Shaping a Minibinder to a Campylobacter DUF779 Protein

A surface that mixes aromatic rings, glycine-rich loops and acidic side chains makes several demands on a binder at once. Nonpolar groups need close-fitting cover, while any charged or polar group taken out of water needs a new partner. The DUF779 domain-containing protein of an unclassified Campylobacter presents such a surface, and here a 70-residue minibinder is fitted to it one change at a time. The structures and every effect on binding described here come from a computer model's assessment of the interface, and none has been measured.

Target sequence, which may be one domain of the protein: MLKASKNALDLIEKLKALYPNFIIYVSGGCCDGSALMVYDDFKLGENDYKLGEIENIGIFVHIKHYKAYLEGKNLELDATRGRGSEFSLDYELNEHFLLHSELCEI

Starting binder sequence: HLKKKFLKRNRKLAYEIAREYAKKKGVDVNSFDYDEILKFMEEEGYLKEFESEQEIEQAVLAVRYFLFKQ

A model of the two together, with the target as the first chain:
């Protein structure tokens, strides 16, 4: 189950103004190593698992990471002030996404 | 100031890696594999340009993004 905080909904609206077709991708690892990446017009393949959809924005993760760390968890998409990943399109907005789970926050 | 320099360099580097990957390996829909991109980055000496395993994992995803942005 995936839900979103008000902070995440607000950031999604800001990003839609810049990238109408963006997605969110949970990068690598568990907990402290993961970042939520924003990319526009991202081509998806068979190993990209869809965690859910918030305001028509898909949230994805590699299927192996899903099965290892996220499957069966209650998940919340959140957002906060501050820069996230340097590789993500949202870096310059000084806001970034977080993923909360039973195991850890990301 | 360091963050801005790394952002510009790191994004440009990810784009350059994607270009070299496409040139040398081609782009195959079955080559979305994290390990294939990581192996290429290791073989070509790009891993030393990043500060952590986490940064490398993020860079792999960025390289994939640029491979298919074309």
């Amino acid at each position: 189950m995936l839900k979103a905080s008000k902070n995440a909904l607000d950031l999604i609206e800001k990003l839609k103004a810049l990238y109408p077709n963006f997605i969110i991708y949970v990068s690598g690892g568990c907990c402290d190593g993961s970042a939520l990446m924003v990319y526009d017009d991202f081509k998806l393949g068979e190993n990209d698992y869809k965690l859910g959809e918030i305001e028509n924005i898909g949230i994805f993760v590699h299927i192996k990471h899903y099965k290892a760390y996220l499957e069966g968890k209650n998940l919340e998409l959140d957002a906060t002030r501050g820069r996230g990943s340097e590789f993500s399109l949202d870096y310059e907005l000084n806001e970034h996404f977080l993923l909360h789970s039973e195991l850890c926050e990301i | 100031h360091l963050k801005k320099k790394f952002l510009k360099r790191n994004r440009k580097l990810a784009y350059e890696i994607a270009r070299e990957y496409a040139k040398k390996k081609g782009v195959d829909v079955n080559s979305f594999d994290y390990d294939e991109i990581l192996k290429f980055m290791e073989e070509e000496g790009y891993l030393k340009e990043f500060e952590s395993e986490q940064e490398i994992e993020q860079a792999v995803l960025a390289v994939r993004y640029f491979l298919f942005k074309q």

In the starting model, the binder's third helix lies across the site. Its Gln58, Ala59 and Ala62 gather around target Phe87, joined by Asn10 and Ala14 of the first helix and by Phe50. Further along, binder Leu61 and Tyr65 meet a patch that includes target Tyr25, Tyr39 and Phe42, while binder Arg64 and Lys69 pair with target Asp48 and Asp40. Each variant is made from the running best, initially this design, and compared with it. All changes are in the binder.

Val29Tyr leaves computed binding about where it was. The valine sits in a loop and only grazes target Lys43, and the tyrosine makes similarly faint contact with target Gly45 and Glu46. A large ring probably offers little when it finds no surface to settle against. The starting design remains the running best.

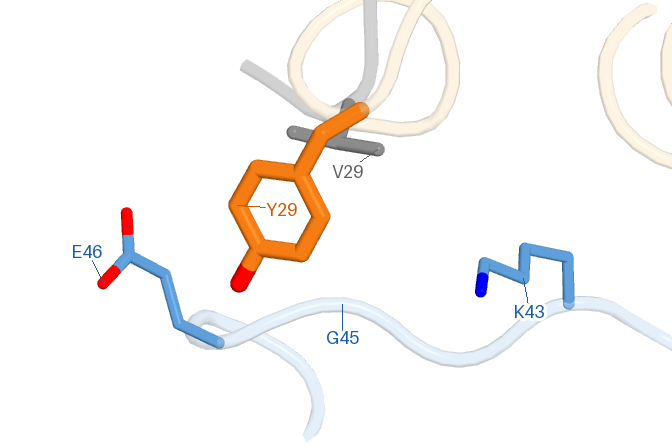
Val29Tyr near target Lys43, Gly45 and Glu46, with the old side chain in gray, the new one in orange and target residues in blue. Throughout, dashed lines are the polar contacts of just the one model drawn; the description keeps to bonds found in a majority of the models.

With Ala59Glu, computed binding goes down sharply. The alanine, in the third helix, rests against target Phe87, and with glutamate there the model cannot place the binder reliably. No new contacts can therefore be read, but a likely explanation is that a longer, charged side chain fits poorly where a methyl group meets an aromatic ring. Ala59 stays.

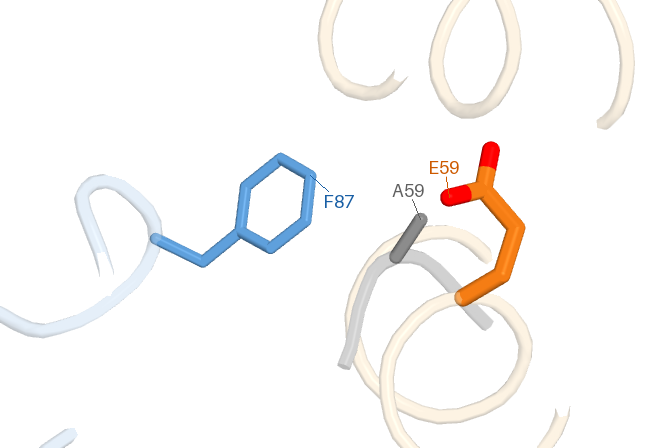
Ala59Glu beside target Phe87.

Lys8Thr is expected to be a stronger binder. The lysine, in the loop before the first helix, has no lasting contact with the target, whereas the threonine lies against target Glu86 and hydrogen-bonds to it. Although lysine carries the complementary charge, it is long and flexible, and a short side chain may present its hydrogen-bond donor at less cost in lost motion. This variant becomes the running best.

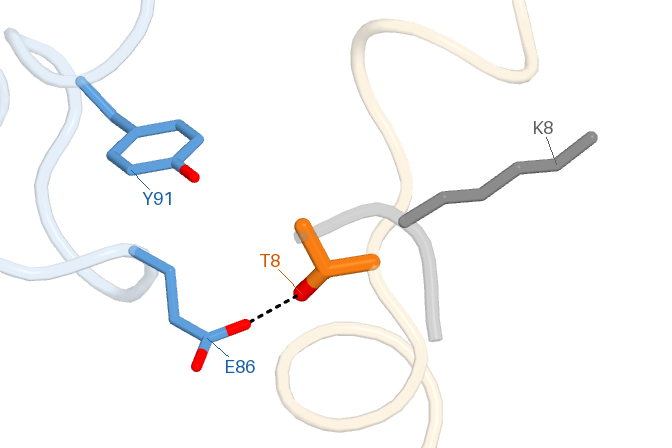
Lys8Thr with target Glu86 and Tyr91.

Computed binding also goes up with Glu57His. Both side chains project from the third helix onto target Gly28, so the contacts alone do not explain the gain. Glycine leaves the backbone exposed, and a flat, largely neutral imidazole may cover it more comfortably than a carboxylate does. His57 is carried forward together with Thr8.

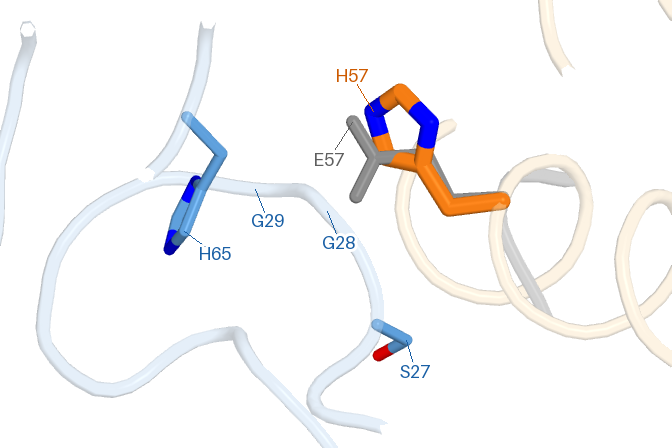
Glu57His with target Ser27, Gly28, Gly29 and His65.

Tyr34Phe gives what is expected to be a weaker binder. In the second helix, the tyrosine leans on target His62, and the phenylalanine keeps that contact while also reaching target His65. The added contact does not account for the decline. The missing hydroxyl may suit these polar surroundings, although the model shows no hydrogen bond from it to the target. The running best keeps its tyrosine.

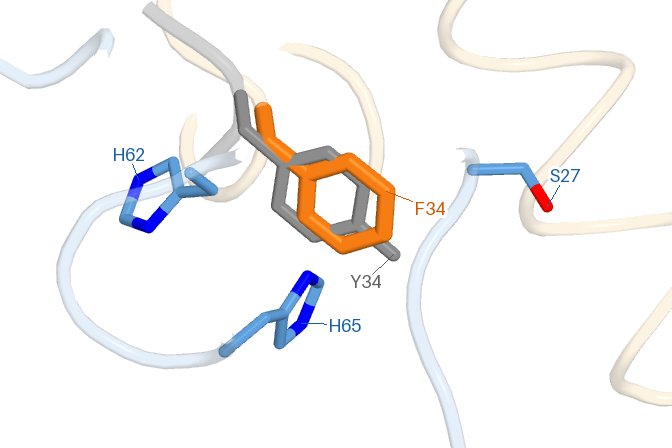
Tyr34Phe with target Ser27, His62 and His65.

For Asp33Glu, computed binding goes down. The aspartate, in the loop leading into the second helix, hydrogen-bonds to target Asn47, and so does the glutamate. With charge and partner unchanged, the cause is uncertain. An extra methylene may make the same bond more costly to hold, or it may disturb the start of the helix, where aspartate often serves as a cap. The change is not kept.

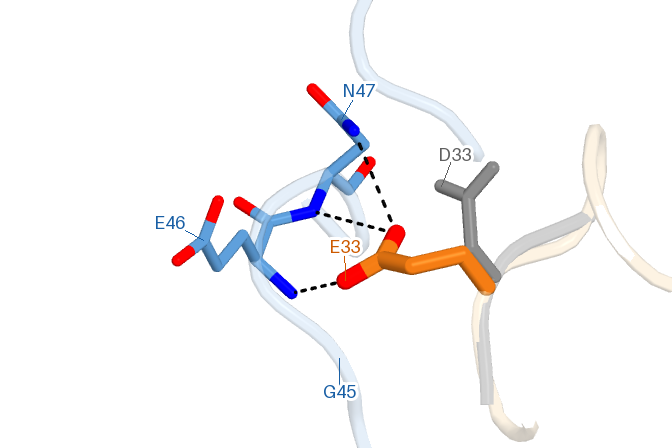
Asp33Glu with target Gly45, Glu46 and Asn47.

Leu61Met is expected to be a much weaker binder. From the middle of the third helix, leucine fits against target Tyr25 and Ser27. Methionine keeps Tyr25 but exchanges Ser27 for Phe42. Distant contacts suffer too: binder Arg11 loses its hydrogen bond to the backbone of target Ser88 and its salt bridge with Glu92, and binder Ala14 leaves target Phe87. Since both side chains are nonpolar, shape seems to matter, with the compact, branched leucine seating the helix better than a longer chain. Leu61 is retained.

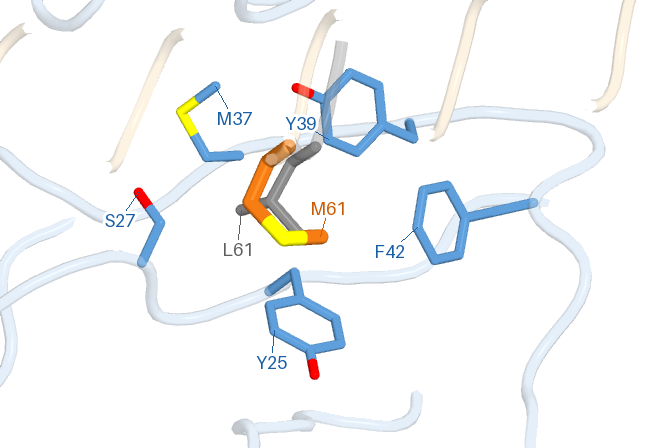
Leu61Met among target Tyr25, Ser27, Met37, Tyr39 and Phe42.

Leu61Tyr sends computed binding far down as well. The tyrosine preserves the contacts with target Tyr25 and Ser27 and adds a hydrogen bond to the Ser27 backbone, but the binder shifts on the target. Binder Phe32 moves from target Lys43 to His62, while binder Asp33 and Tyr34 lose target Asn47 and His62, respectively. The ring appears to be accommodated only by displacing other parts of the interface, a cost that the new bond does not repay. The variant is set aside.

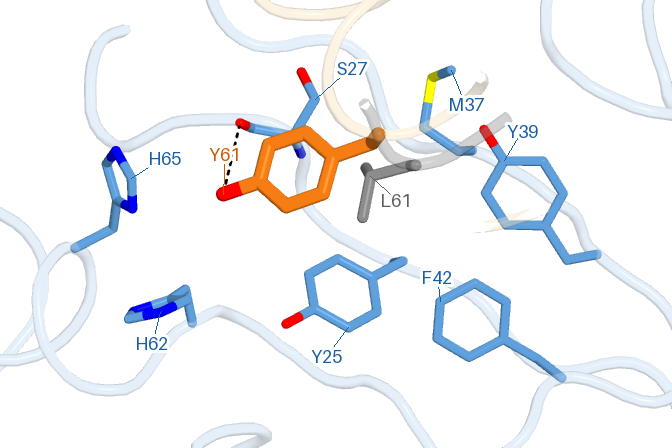
Leu61Tyr among target Tyr25, Ser27, Met37, Tyr39, Phe42, His62 and His65.

A large drop in computed binding follows Gln58Phe. This glutamine in the third helix both touches target Ala35, Met37 and Phe87 and hydrogen-bonds to target Ser85. The phenylalanine variant yields no dependable arrangement of the complex. The nonpolar neighbors might seem to invite a ring, but phenylalanine cannot replace the hydrogen bond and may be too broad for the space. Gln58 remains in the running best.

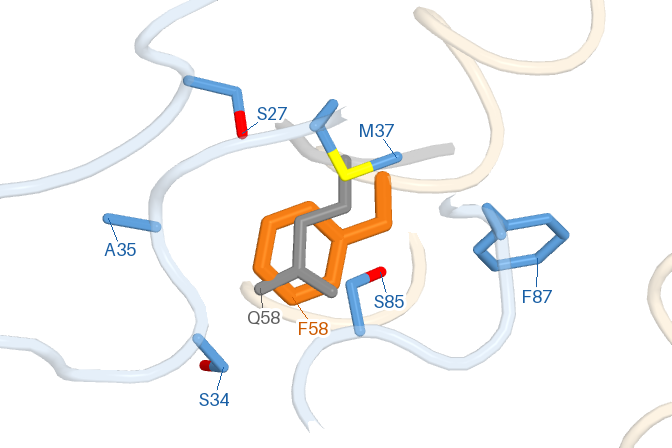
Gln58Phe with target Ser27, Ser34, Ala35, Met37, Ser85 and Phe87.

Phe32Ser is expected to be a weaker binder. The loop phenylalanine lies against target Lys43, whose methylene groups offer a nonpolar surface, and serine makes no persistent contact at all. Nearby, binder Val29 now meets target Lys43 and Gly45, and binder Asn30 hydrogen-bonds to the backbone of target Glu46, while binder Phe68 loses target Asp41. These adjustments apparently fail to make up for the ring, so Phe32 is kept.

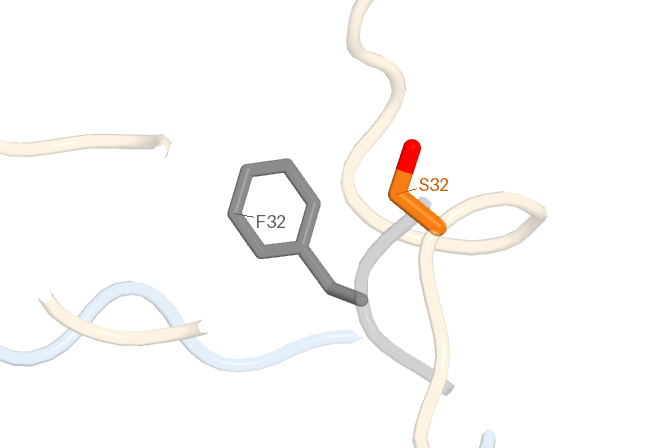
Phe32Ser, with the old binder laid onto the new pose and no target residue near enough to be drawn.

Phe68Gly makes little difference to computed binding. Near the end of the third helix, the phenylalanine covers target Asp41 and Lys43, whereas glycine only brushes Lys43. Meanwhile, binder Tyr65 gains contact with target Asp40, and binder Lys69 forms a salt bridge with the same aspartate. Either the ring contributes little or its neighbors compensate for its removal. The running best is unchanged.

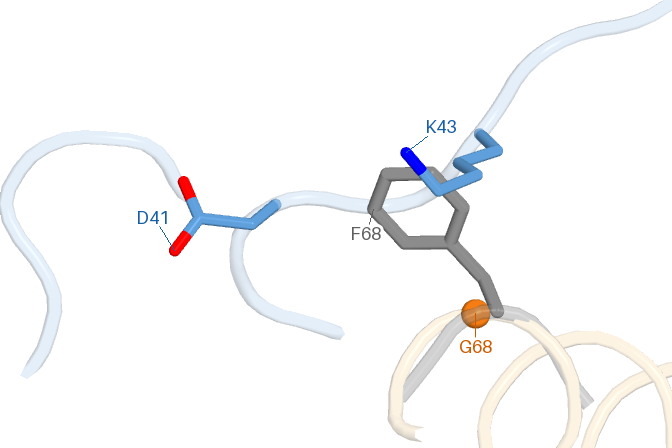
Phe68Gly with target Asp41 and Lys43.

With Arg11Phe, computed binding goes down steeply. The arginine of the first helix lies along target Glu86, hydrogen-bonds to the backbones of Glu86 and Ser88, and forms a salt bridge with Glu92. Phenylalanine instead meets target Phe87 and Leu89. Binder Thr8 gains target Tyr91, but binder Phe32 and Phe68 lose target Lys43 and Asp41, respectively. The result suggests that this loop's backbone oxygens and nearby carboxylate need a positively charged donor more than its nonpolar side chains need extra cover. The arginine stays.

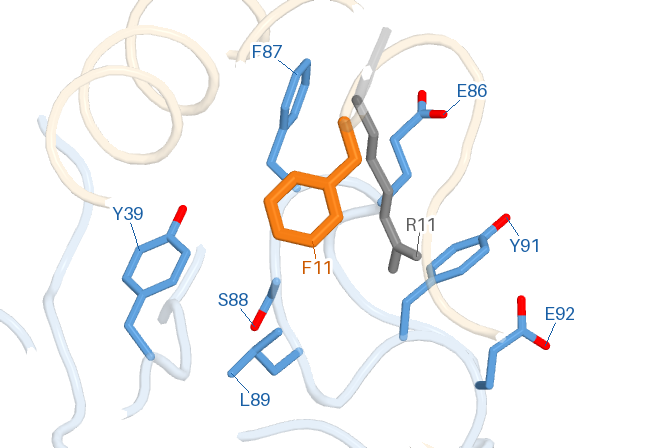
Arg11Phe with target Tyr39, Glu86, Phe87, Ser88, Leu89, Tyr91 and Glu92.

Leu61Trp is expected to be a far weaker binder. Tryptophan touches target Gly28 and His65 in addition to leucine's partners, Tyr25 and Ser27, and the binder again moves. Binder Leu7 reaches target Glu92 and binder Asn30 engages target Glu46, but binder Phe32, Asp33 and Tyr34 lose the same contacts as with tyrosine. Methionine, tyrosine and tryptophan all extend further than leucine, which points to a space of limited depth. Leucine is again retained.

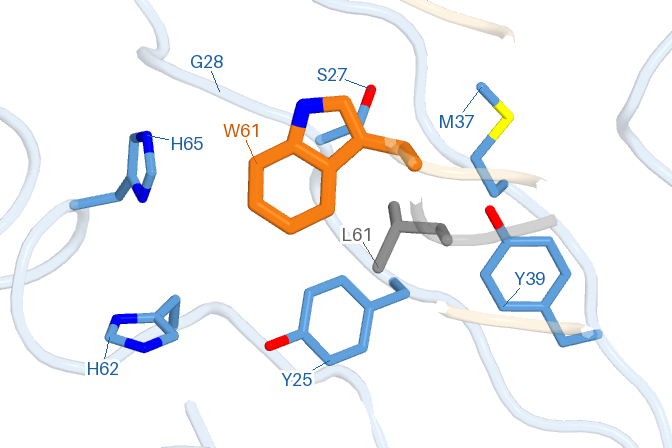
Leu61Trp among target Tyr25, Ser27, Gly28, Met37, Tyr39, His62 and His65.

Glu55Lys makes computed binding go up. The glutamate in the third helix sits close to target Glu86, placing like charges together, and the lysine forms a salt bridge with that residue instead. Replacing repulsion with attraction is the probable source of the gain. Binder Leu7 also meets target Glu92 and binder Lys69 pairs with target Asp40, although binder Glu51 now comes near the like charge of Glu86. The new running best carries Thr8, Lys55 and His57.

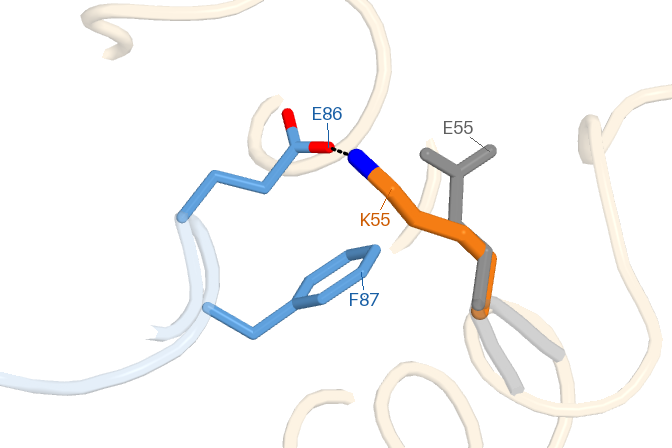
Glu55Lys with target Glu86 and Phe87.

After Phe68Val, computed binding is essentially level. Valine touches target Asp41 and Lys43 just as phenylalanine does, while the salt bridge between binder Lys69 and target Asp40 disappears. Taken with the glycine variant, this suggests that side-chain size matters little at this end of the helix. The change is not adopted.

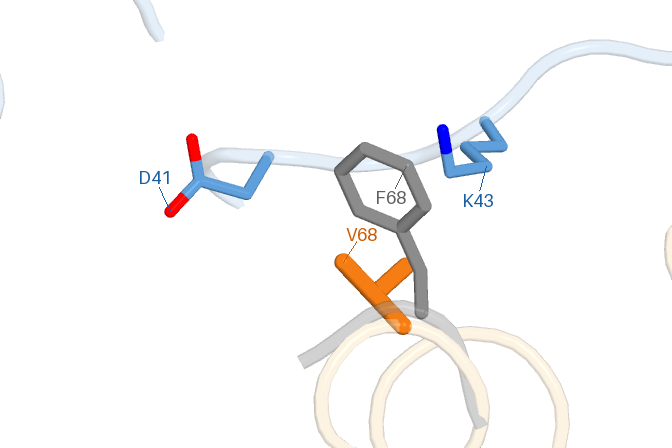
Phe68Val with target Asp41 and Lys43.

Asp35Leu is expected to be a weaker binder. The aspartate in the second helix hydrogen-bonds to target His62, whereas leucine can only rest against His62 and Lys64. Binder Asp33 picks up a hydrogen bond to His62, and binder Leu61 gains target Met37, but these evidently do not suffice. A carboxylate probably suits the neighborhood of a histidine and a lysine better than a hydrocarbon does. Asp35 is kept.

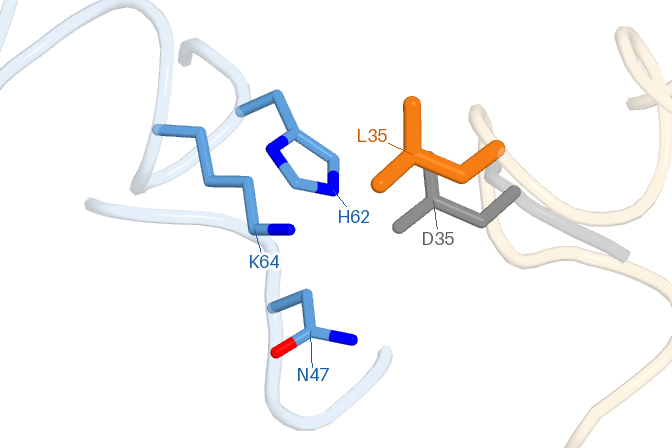
Asp35Leu with target Asn47, His62 and Lys64.

The best design overall is Lys8Thr/Glu55Lys/Glu57His. It is expected to be a much stronger binder than the starting design, and its interface is modelled with confidence.

Final binder sequence: HLKKKFLTRNRKLAYEIAREYAKKKGVDVNSFDYDEILKFMEEEGYLKEFESEQKIHQAVLAVRYFLFKQ

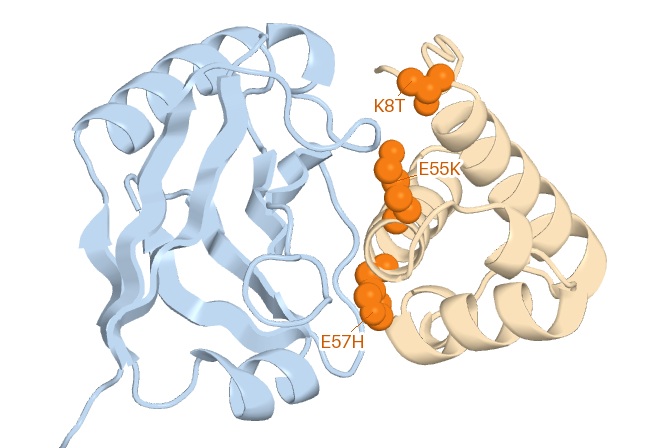
The whole final complex, with the target in pale blue, the binder in pale orange and the side chains that differ from the start as orange spheres.

For this target, the predictions favor a closely fitted third helix supported by matched polar groups. Around target Phe87, they favor a small alanine at binder position 59 and a glutamine at 58 that can also hydrogen-bond to target Ser85. Against target Tyr25 and Ser27, they favor compact leucine at binder position 61, and over target Gly28, histidine rather than glutamate at 57. The acidic region around target Glu86 is best met by donors and positive charges, namely binder Thr8, Arg11 and Lys55. Across the site, the predictions favor keeping binder Phe32 against target Lys43, Asp33 at target Asn47, and Tyr34 and Asp35 at target His62.

Binder Arg64 and Tyr65 also engage the target, but their importance is untested, while positions 29 and 68 tolerate the replacements tried. The predictions argue against a carboxylate at binder position 55 or 59, a longer or bulkier side chain at 61, and a nonpolar replacement for the hydrogen-bonding residues at 11, 35 or 58.